The target is a pentapeptide repeat-containing protein from Micrococcaceae.

Target sequence: MSAPVKAPRLPAFKEPTTVGSGDLTGLEVDGRAEGLLFEADDADGVDLEDAVFTECIFRSVALQGAAMSRVTFGDCRIEEVNAPVLEAPDSGWWNTAVIGGRIGSAELYGATFRSVKFERAKLGYLNLRRAKIKDVLFVDVHIEELDAGTASLERVSFIDCTIDTLVLNGAKLKDVDLRGARLRTLSGISSLKGATVSYEQLIDLAPILAGELGLRVE

Starting binder sequence: GLSEEEKEEILNELAEIIDEIFKELEKVESLGGFGRVKELLEEAIKFGDEEMREQYEEMIEYEWDDVEDEKMQIILFLRRLYRRVKLQLEAQ

Predicted starting complex, target first:
């Protein structure tokens, strides 16, 4: 009766061809940028609200405090990002790879992720409440807290990851493969329908599961 | 070689097809409503190389469950197609 967990459907994440360098402080053409390389750009405090980036490469960009509400990334490659605080509520992330770097605290509530890969990154706190997350892969990533409360996750998987705290209260999961993530704390146990765990993970999670069910172990 | 005028004509022809696709996408309200869009996509892909055709085949064979997701992926595909054709013409 049970079907195998479905894996994320992802593009090859081929590096886009760029035709010039961009400047995040000078996005004047309708807030749209296509085929540009943003390298070592300091975008601290820059207003990127409603900006749309397609086939762009971001290399070692600093995004501290940039206003990124409703920003869209399509077919982009973001490498070695430095974002102690990222404010990107209601943003859209499509066919995009985030490779290397660190994000300290990300407000991503209401965001849409479709066909996205996070690789070799350190992510602090991710606020993904109400987000729609489909076809997302995390590879060699450390996440301190992933708050997916009331989010929708479909075809999400992890390879060689750690997640210190996973929050799933009210989340809806389908084909979420947790087997590649070492979990330390999990909340929202009642929302685990649709997740797949390994036997070893089940053993590690047993005290948390028992506590949520009201079991006493003496 | 193609002249600069011939290159511009090719790009304008593709742009016209893409513009019509965008207009038809605005009319789509359901997963079964992409018929006209798919007809126009077949015309647009004639400008593409083998790699673009492979991406197109993967996109149309995918079983979509959200109309807006399918619309967005078609839009992104068309932006990639136009840009790839433009870059290839400029390299000649």

All structures and binding effects here are computed predictions rather than measurements, and they may be mistaken.

For the Glu8Gln + Asp66Glu candidate, predicted affinity holds steady. Binder position 8, in the first helix, makes no lasting contact with the target in either form. In the binder loop before the fourth helix, Asp66 forms a salt bridge with target Lys132, and the longer glutamate keeps it while also reaching Lys134. The added pairing brings no net gain, perhaps because salt bridges exposed to water are often worth little. The starting design remains the baseline.

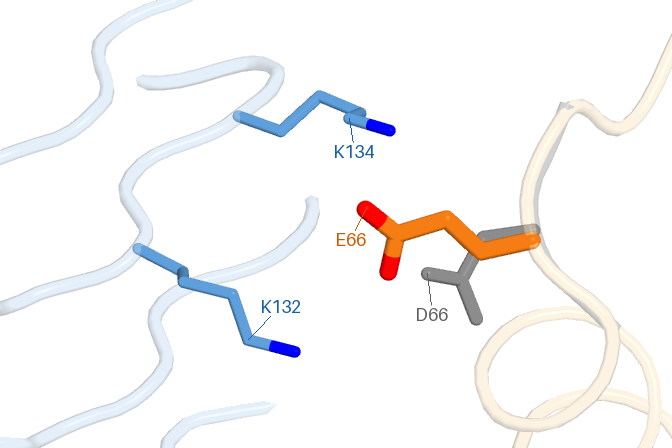
Asp66Glu beside target Lys132 and Lys134, with the old side chain in gray, the new one in orange and target residues in blue. These views use one predicted model apiece and draw its polar contacts as dashes; the text goes by what most predictions agree on, which may be fewer bonds.

If Asp69Gln + Arg83Asn is introduced, binding is predicted to weaken sharply. In the baseline's fourth helix, Asp69 rests against target Trp94 and pairs with Arg114 and Lys134. Farther along, binder Arg83 hydrogen-bonds to the backbone of target Thr17, lies against Glu34 and forms a salt bridge with Glu55. The candidate cannot be placed reliably on the target. Both mutations remove a charge that complements the surface opposite, so either could be responsible, and neither is kept.

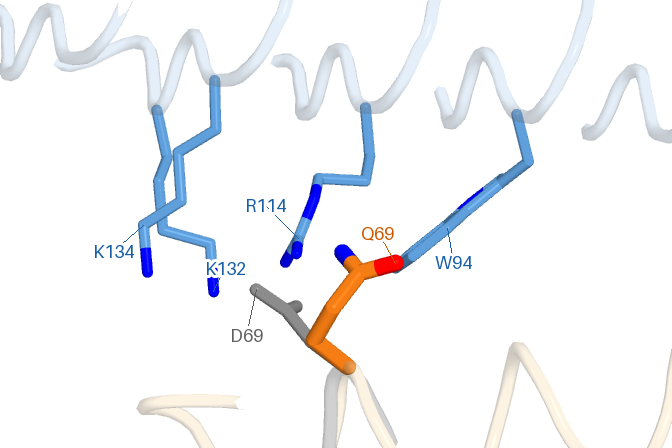
Asp69Gln, with the variant laid onto the earlier design's pose, near target Trp94, Arg114, Lys132 and Lys134.

Should the binder carry Trp64Phe + Leu78Ala, its predicted affinity rises. The contacts do not explain why. The loop's Trp64 leans on target Arg114, whereas the smaller phenylalanine has no stable partner, and binder Tyr62 also loses its hydrogen bond to that arginine. Position 78, in the fourth helix, makes no lasting contact before or after. Less bulk may let the loop or helix settle differently, but the credit cannot be divided. This candidate becomes the baseline.

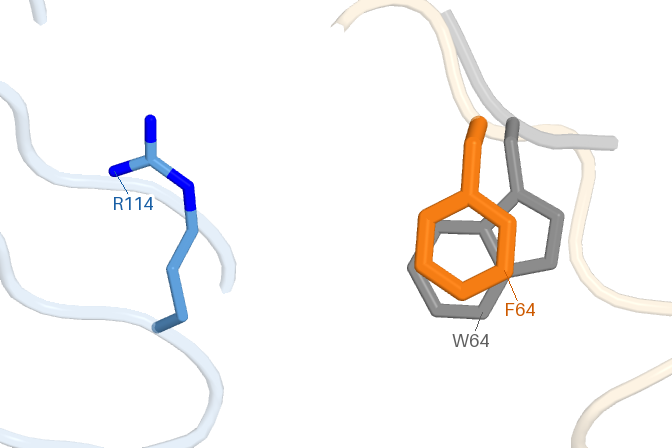
Trp64Phe beside target Arg114.

The Gly32Asp + Tyr62Phe candidate is predicted to bind less tightly than the baseline. Binder position 32 lies in a loop and engages the target as neither glycine nor aspartate. Tyr62, also in a loop, sits against target Arg9 and hydrogen-bonds to Asp135 and Arg155. Phenylalanine preserves the ring and the Arg9 contact, but without the hydroxyl it loses those hydrogen bonds. That is the likelier cause, although replacing a flexible glycine could also matter. The baseline is unchanged.

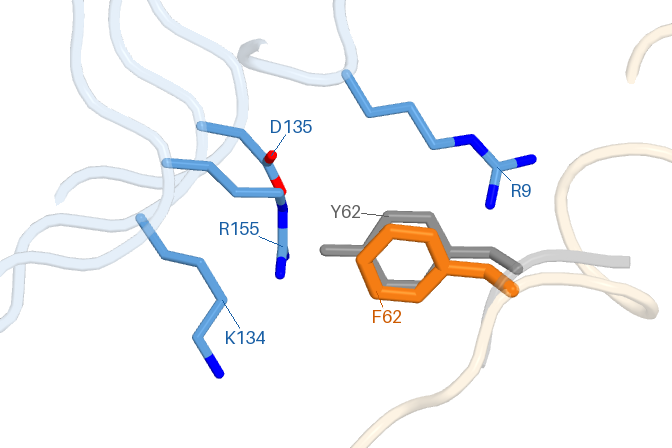
Tyr62Phe among target Arg9, Lys134, Asp135 and Arg155.

The binder is next altered by Asp66Glu + Tyr82Arg, and its predicted grip tightens. In the current baseline, Asp66 has no steady partner, while glutamate, one carbon longer, forms a salt bridge with target Arg114. Position 82, in the fourth helix, makes no lasting target contact with either side chain. The new bridge is an appealing explanation, but Asp66Glu brought no gain with a different companion in the starting design, so the surrounding residues or Arg82 may contribute. Both mutations join the baseline.

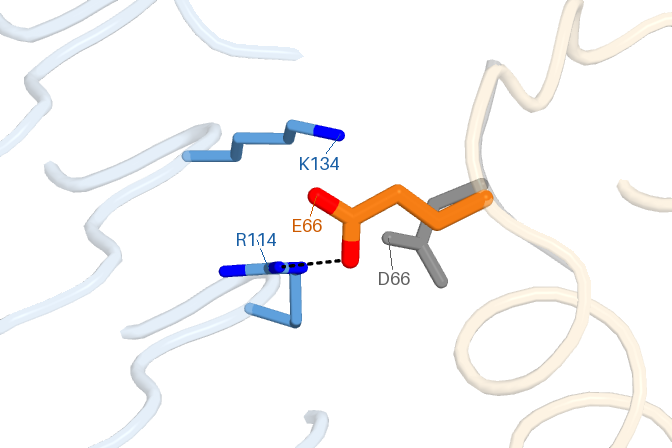
Asp66Glu near target Arg114 and Lys134.

For the Tyr62Phe + Arg79Tyr candidate, predicted affinity declines. Phe62 again keeps its contact with target Arg9 and gives up the hydrogen bonds to Asp135 and Arg155. Arg79, in the binder's fourth helix, has a mixed environment, close to the like charge of target Arg32 but paired with Glu34. Tyrosine trades both for packing against Arg32 and Thr54. Meanwhile, binder Glu66 gains a bridge to target Lys134, and binder Arg82 comes near target Arg32. The recurring decline with Phe62 suggests that the hydroxyl matters and leaves the effect of Tyr79 uncertain. Neither mutation is kept.

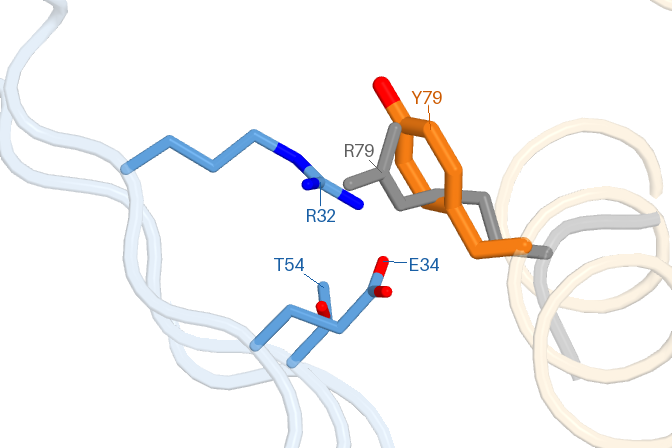
Arg79Tyr near target Arg32, Glu34 and Thr54.

If Glu66Asp + Arg79Phe is introduced, binding is expected to become much weaker. The shortened side chain at binder position 66 pairs with target Lys132 instead of Arg114. Phe79 loses the salt bridge to target Glu34 and only grazes Arg32, Thr54 and Glu55. A nonpolar ring probably offers this charged patch too little, even though it removes the repulsion from Arg32, but the switch at position 66 may share the blame. The baseline stands.

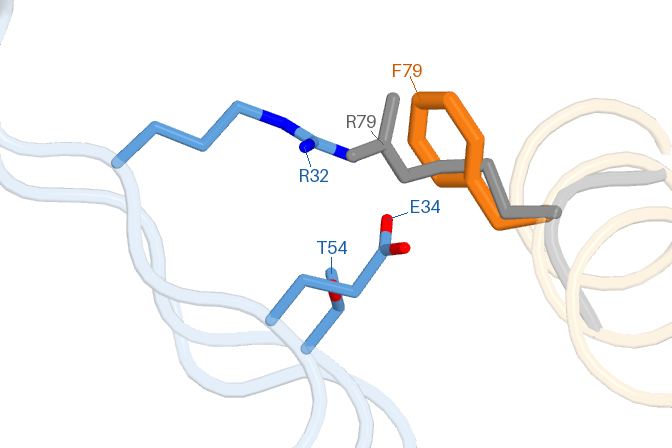
Arg79Phe near target Arg32, Glu34 and Thr54.

Should the binder carry Gly32Asp + Met59Leu, its predicted affinity stays about the same. Neither the binder's loop position 32 nor position 59 in its third helix has a lasting target contact, before or after. Elsewhere, binder Glu66 gains a bridge to target Lys134, Arg79 is no longer close to target Arg32, and Arg83 stops packing against target Glu55. Since Gly32Asp appears tolerated here, Tyr62Phe looks more strongly like the cause of the decline when those two were combined. The baseline is retained.

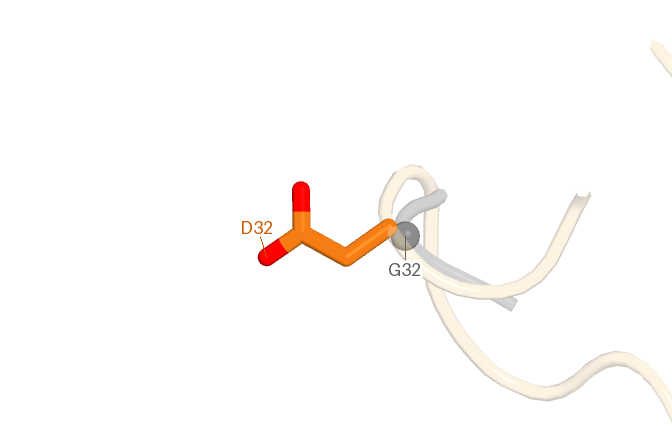
Gly32Asp, with no target residue close enough to be drawn.

The Glu51Arg + Leu76Gln candidate is predicted to bind far less tightly than the baseline. Glu51, in the binder's third helix, pairs with target Lys14, and arginine would set one positive charge against another. Leu76, in the fourth helix, nestles against target Gly74 and Trp94. With no side chain, glycine leaves room for a leucine to approach and shelter beside the tryptophan ring, a setting that probably suits a polar amide less well. No dependable bound arrangement emerges, so these explanations rest on the old contacts. Both mutations are dropped.

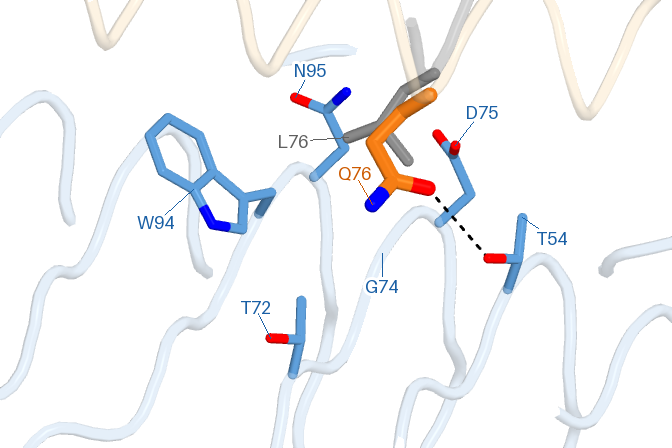
Leu76Gln among target Thr54, Thr72, Gly74, Asp75, Trp94 and Asn95.

The binder is altered by Tyr62Trp + Arg84Pro, and its modelled grip loosens greatly. Like phenylalanine, tryptophan at position 62 touches target Arg9 but fails to reproduce tyrosine's hydrogen bonds to Asp135 and Arg155. Binder position 84 has no steady target contact, yet it lies within the fourth helix, where proline cannot donate the usual backbone hydrogen bond. Nearby, binder Leu87 loses contact with target Thr17, which would fit a distorted helix. Both mutations may cost something, and the baseline stays.

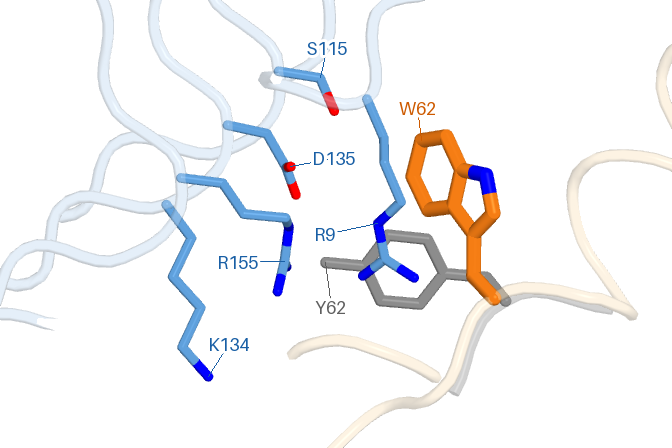
Tyr62Trp among target Arg9, Ser115, Lys134, Asp135 and Arg155.

For the Asp65Glu + Gln73Asn candidate, predicted affinity drops steeply. At binder loop position 65, either acid pairs with target Lys134 while sitting near the like charge of Glu154. In the fourth helix, Gln73 hydrogen-bonds to target Asn95, but the shorter asparagine loses that bond and merely brushes Trp94. Binder Tyr62 also loses its hydrogen bond to target Asp135. These mutations preserve chemistry while changing length, suggesting that reach matters at one or both sites. Neither is carried forward.

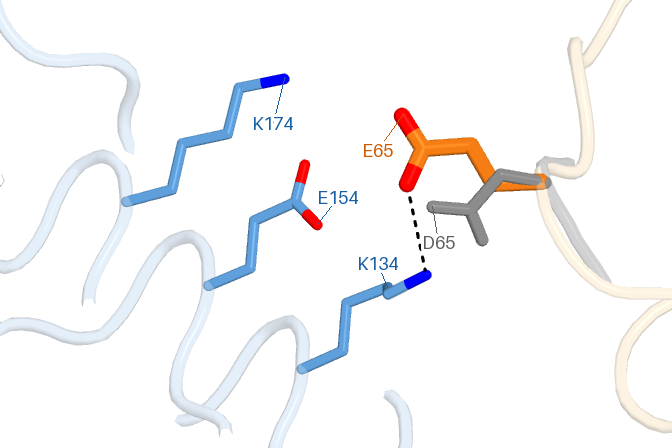
Asp65Glu near target Lys134, Glu154 and Lys174.

If Glu66Lys + Asp69Glu is introduced, binding is predicted to weaken greatly. Binder Lys66 gives up the bridge to target Arg114 and makes only glancing contact with Lys132. Glu69 retains aspartate's salt bridges to target Arg114 and Lys134 and its contact with Trp94, though it no longer packs against Arg114. Binder Gln73 gains contact with target Trp94, while binder Arg79 loses its bridge to Glu34. Reversing a charge beside a positive patch is the more obvious suspect, but the extra length at position 69 is not tested alone. The baseline is unchanged.

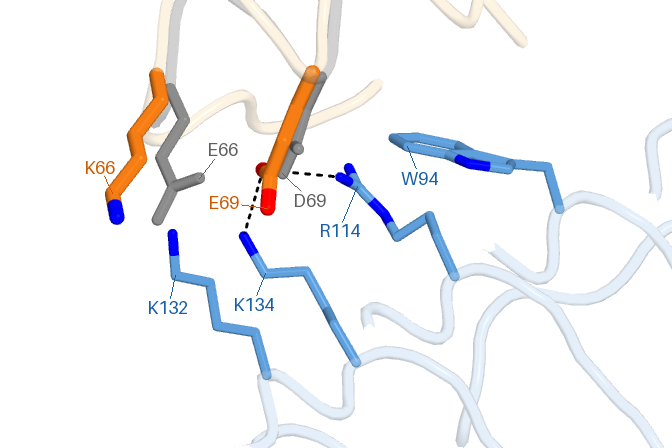
Asp69Glu and Glu66Lys near target Trp94, Arg114, Lys132 and Lys134.

Should the binder carry Leu76Ser + Arg79Asn, its predicted affinity falls a long way. Serine is too small and polar to be likely to replace leucine against target Gly74 and Trp94, and asparagine lacks the charge that pairs Arg79 with target Glu34. The candidate has no trustworthy docked position. This happens with both polar replacements of Leu76, which hints at a need for hydrophobic packing, although each comes with a second mutation. The candidate is set aside.

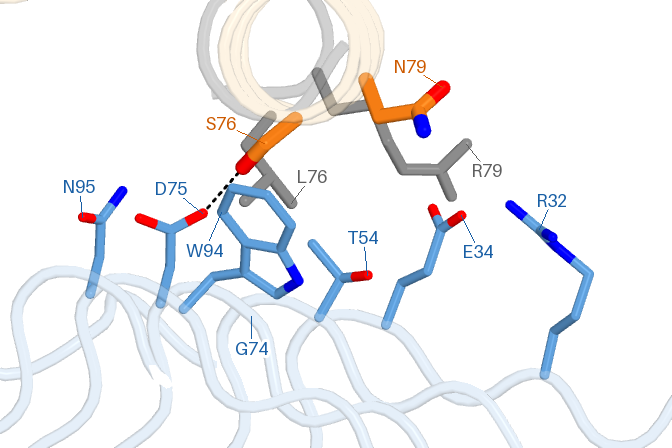
Leu76Ser and Arg79Asn among target Arg32, Glu34, Thr54, Gly74, Asp75, Trp94 and Asn95.

The Glu66Asp + Arg83Ala candidate is expected to bind much less tightly than the baseline. Binder Asp66 again exchanges target Arg114 for Lys132. Ala83 scarcely reaches target Glu55, losing arginine's salt bridge there, its packing against Glu34 and its hydrogen bond to the Thr17 backbone. Binder Arg80 also stops packing against Glu55. The binder's Arg82 picks up a bridge to target Glu34, apparently without making up for these losses. Neither mutation is kept.

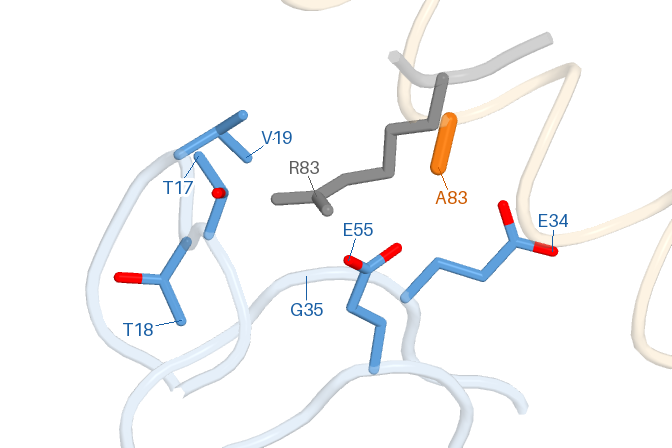
Arg83Ala near target Thr17, Thr18, Val19, Glu34, Gly35 and Glu55.

The binder is altered by Glu66Gly + Arg83Met, and its predicted grip is greatly loosened. Glycine removes the acid that pairs with target Arg114 and may make the loop floppier. Methionine offers much of arginine's length, but neither the charge for target Glu55 nor a hydrogen-bond donor for the Thr17 backbone. No convincing bound position is found. As with the other replacements of Arg83, the accompanying mutation may contribute, and the baseline stands.

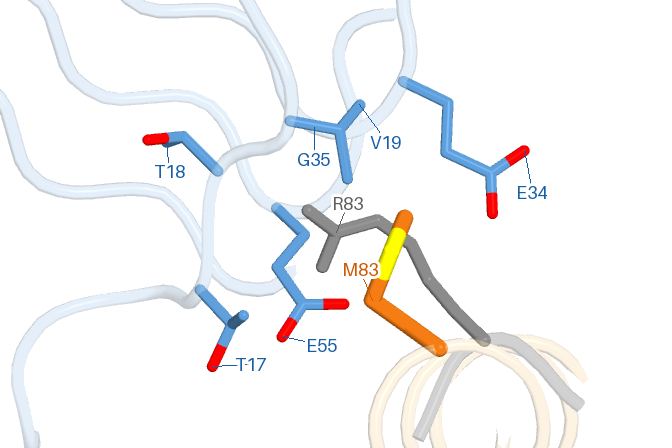
Arg83Met near target Thr17, Thr18, Val19, Glu34, Gly35 and Glu55.

The best design overall carries Trp64Phe + Asp66Glu + Leu78Ala + Tyr82Arg. It is predicted to bind better than the starting design, and its interface is modelled with confidence.

Final binder sequence: GLSEEEKEEILNELAEIIDEIFKELEKVESLGGFGRVKELLEEAIKFGDEEMREQYEEMIEYEFDEVEDEKMQIILFARRLRRRVKLQLEAQ

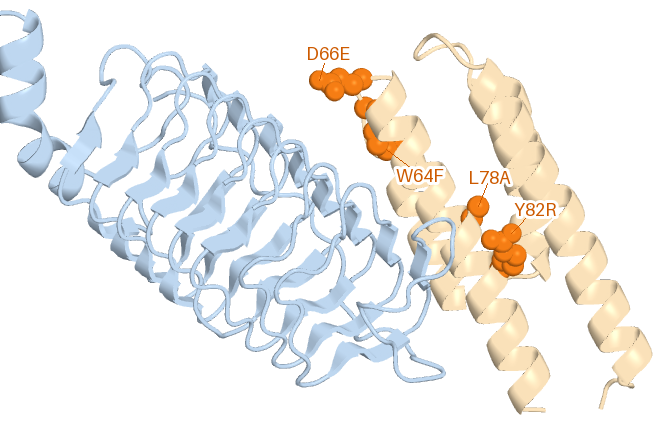
The whole final complex, with the target in pale blue, the binder in pale orange and side chains that differ from the start as orange spheres.

The predictions favor a binder whose fourth helix and preceding loop match a hydrophobic patch and the charged regions on either side, though paired mutations make each single preference an inference. The patch takes nonpolar side chains, with binder Leu76 on target Gly74 and Trp94 and Met72 on Trp94, while Gln73 has the reach to hydrogen-bond with Asn95. The target's positive Arg114 and Lys134 suit the binder's acidic Asp65, Glu66 and Asp69. Binder Tyr62 supplies both a ring for target Arg9 and a hydroxyl for Asp135 and Arg155.

On the acidic side, the favored arrangement pairs binder Arg79 with target Glu34, Arg80 with Asp75, and Arg83 with Glu55 and the Thr17 backbone. Binder Glu51 meets target Lys14, and Leu87 rests on Thr17. Met72, Arg80 and Leu87 are never varied, so only their contacts speak for them. The predictions argue against removing or reversing the matched charges, making position 76 polar, shortening Gln73, replacing Tyr62 with another aromatic residue, or putting proline in the fourth helix.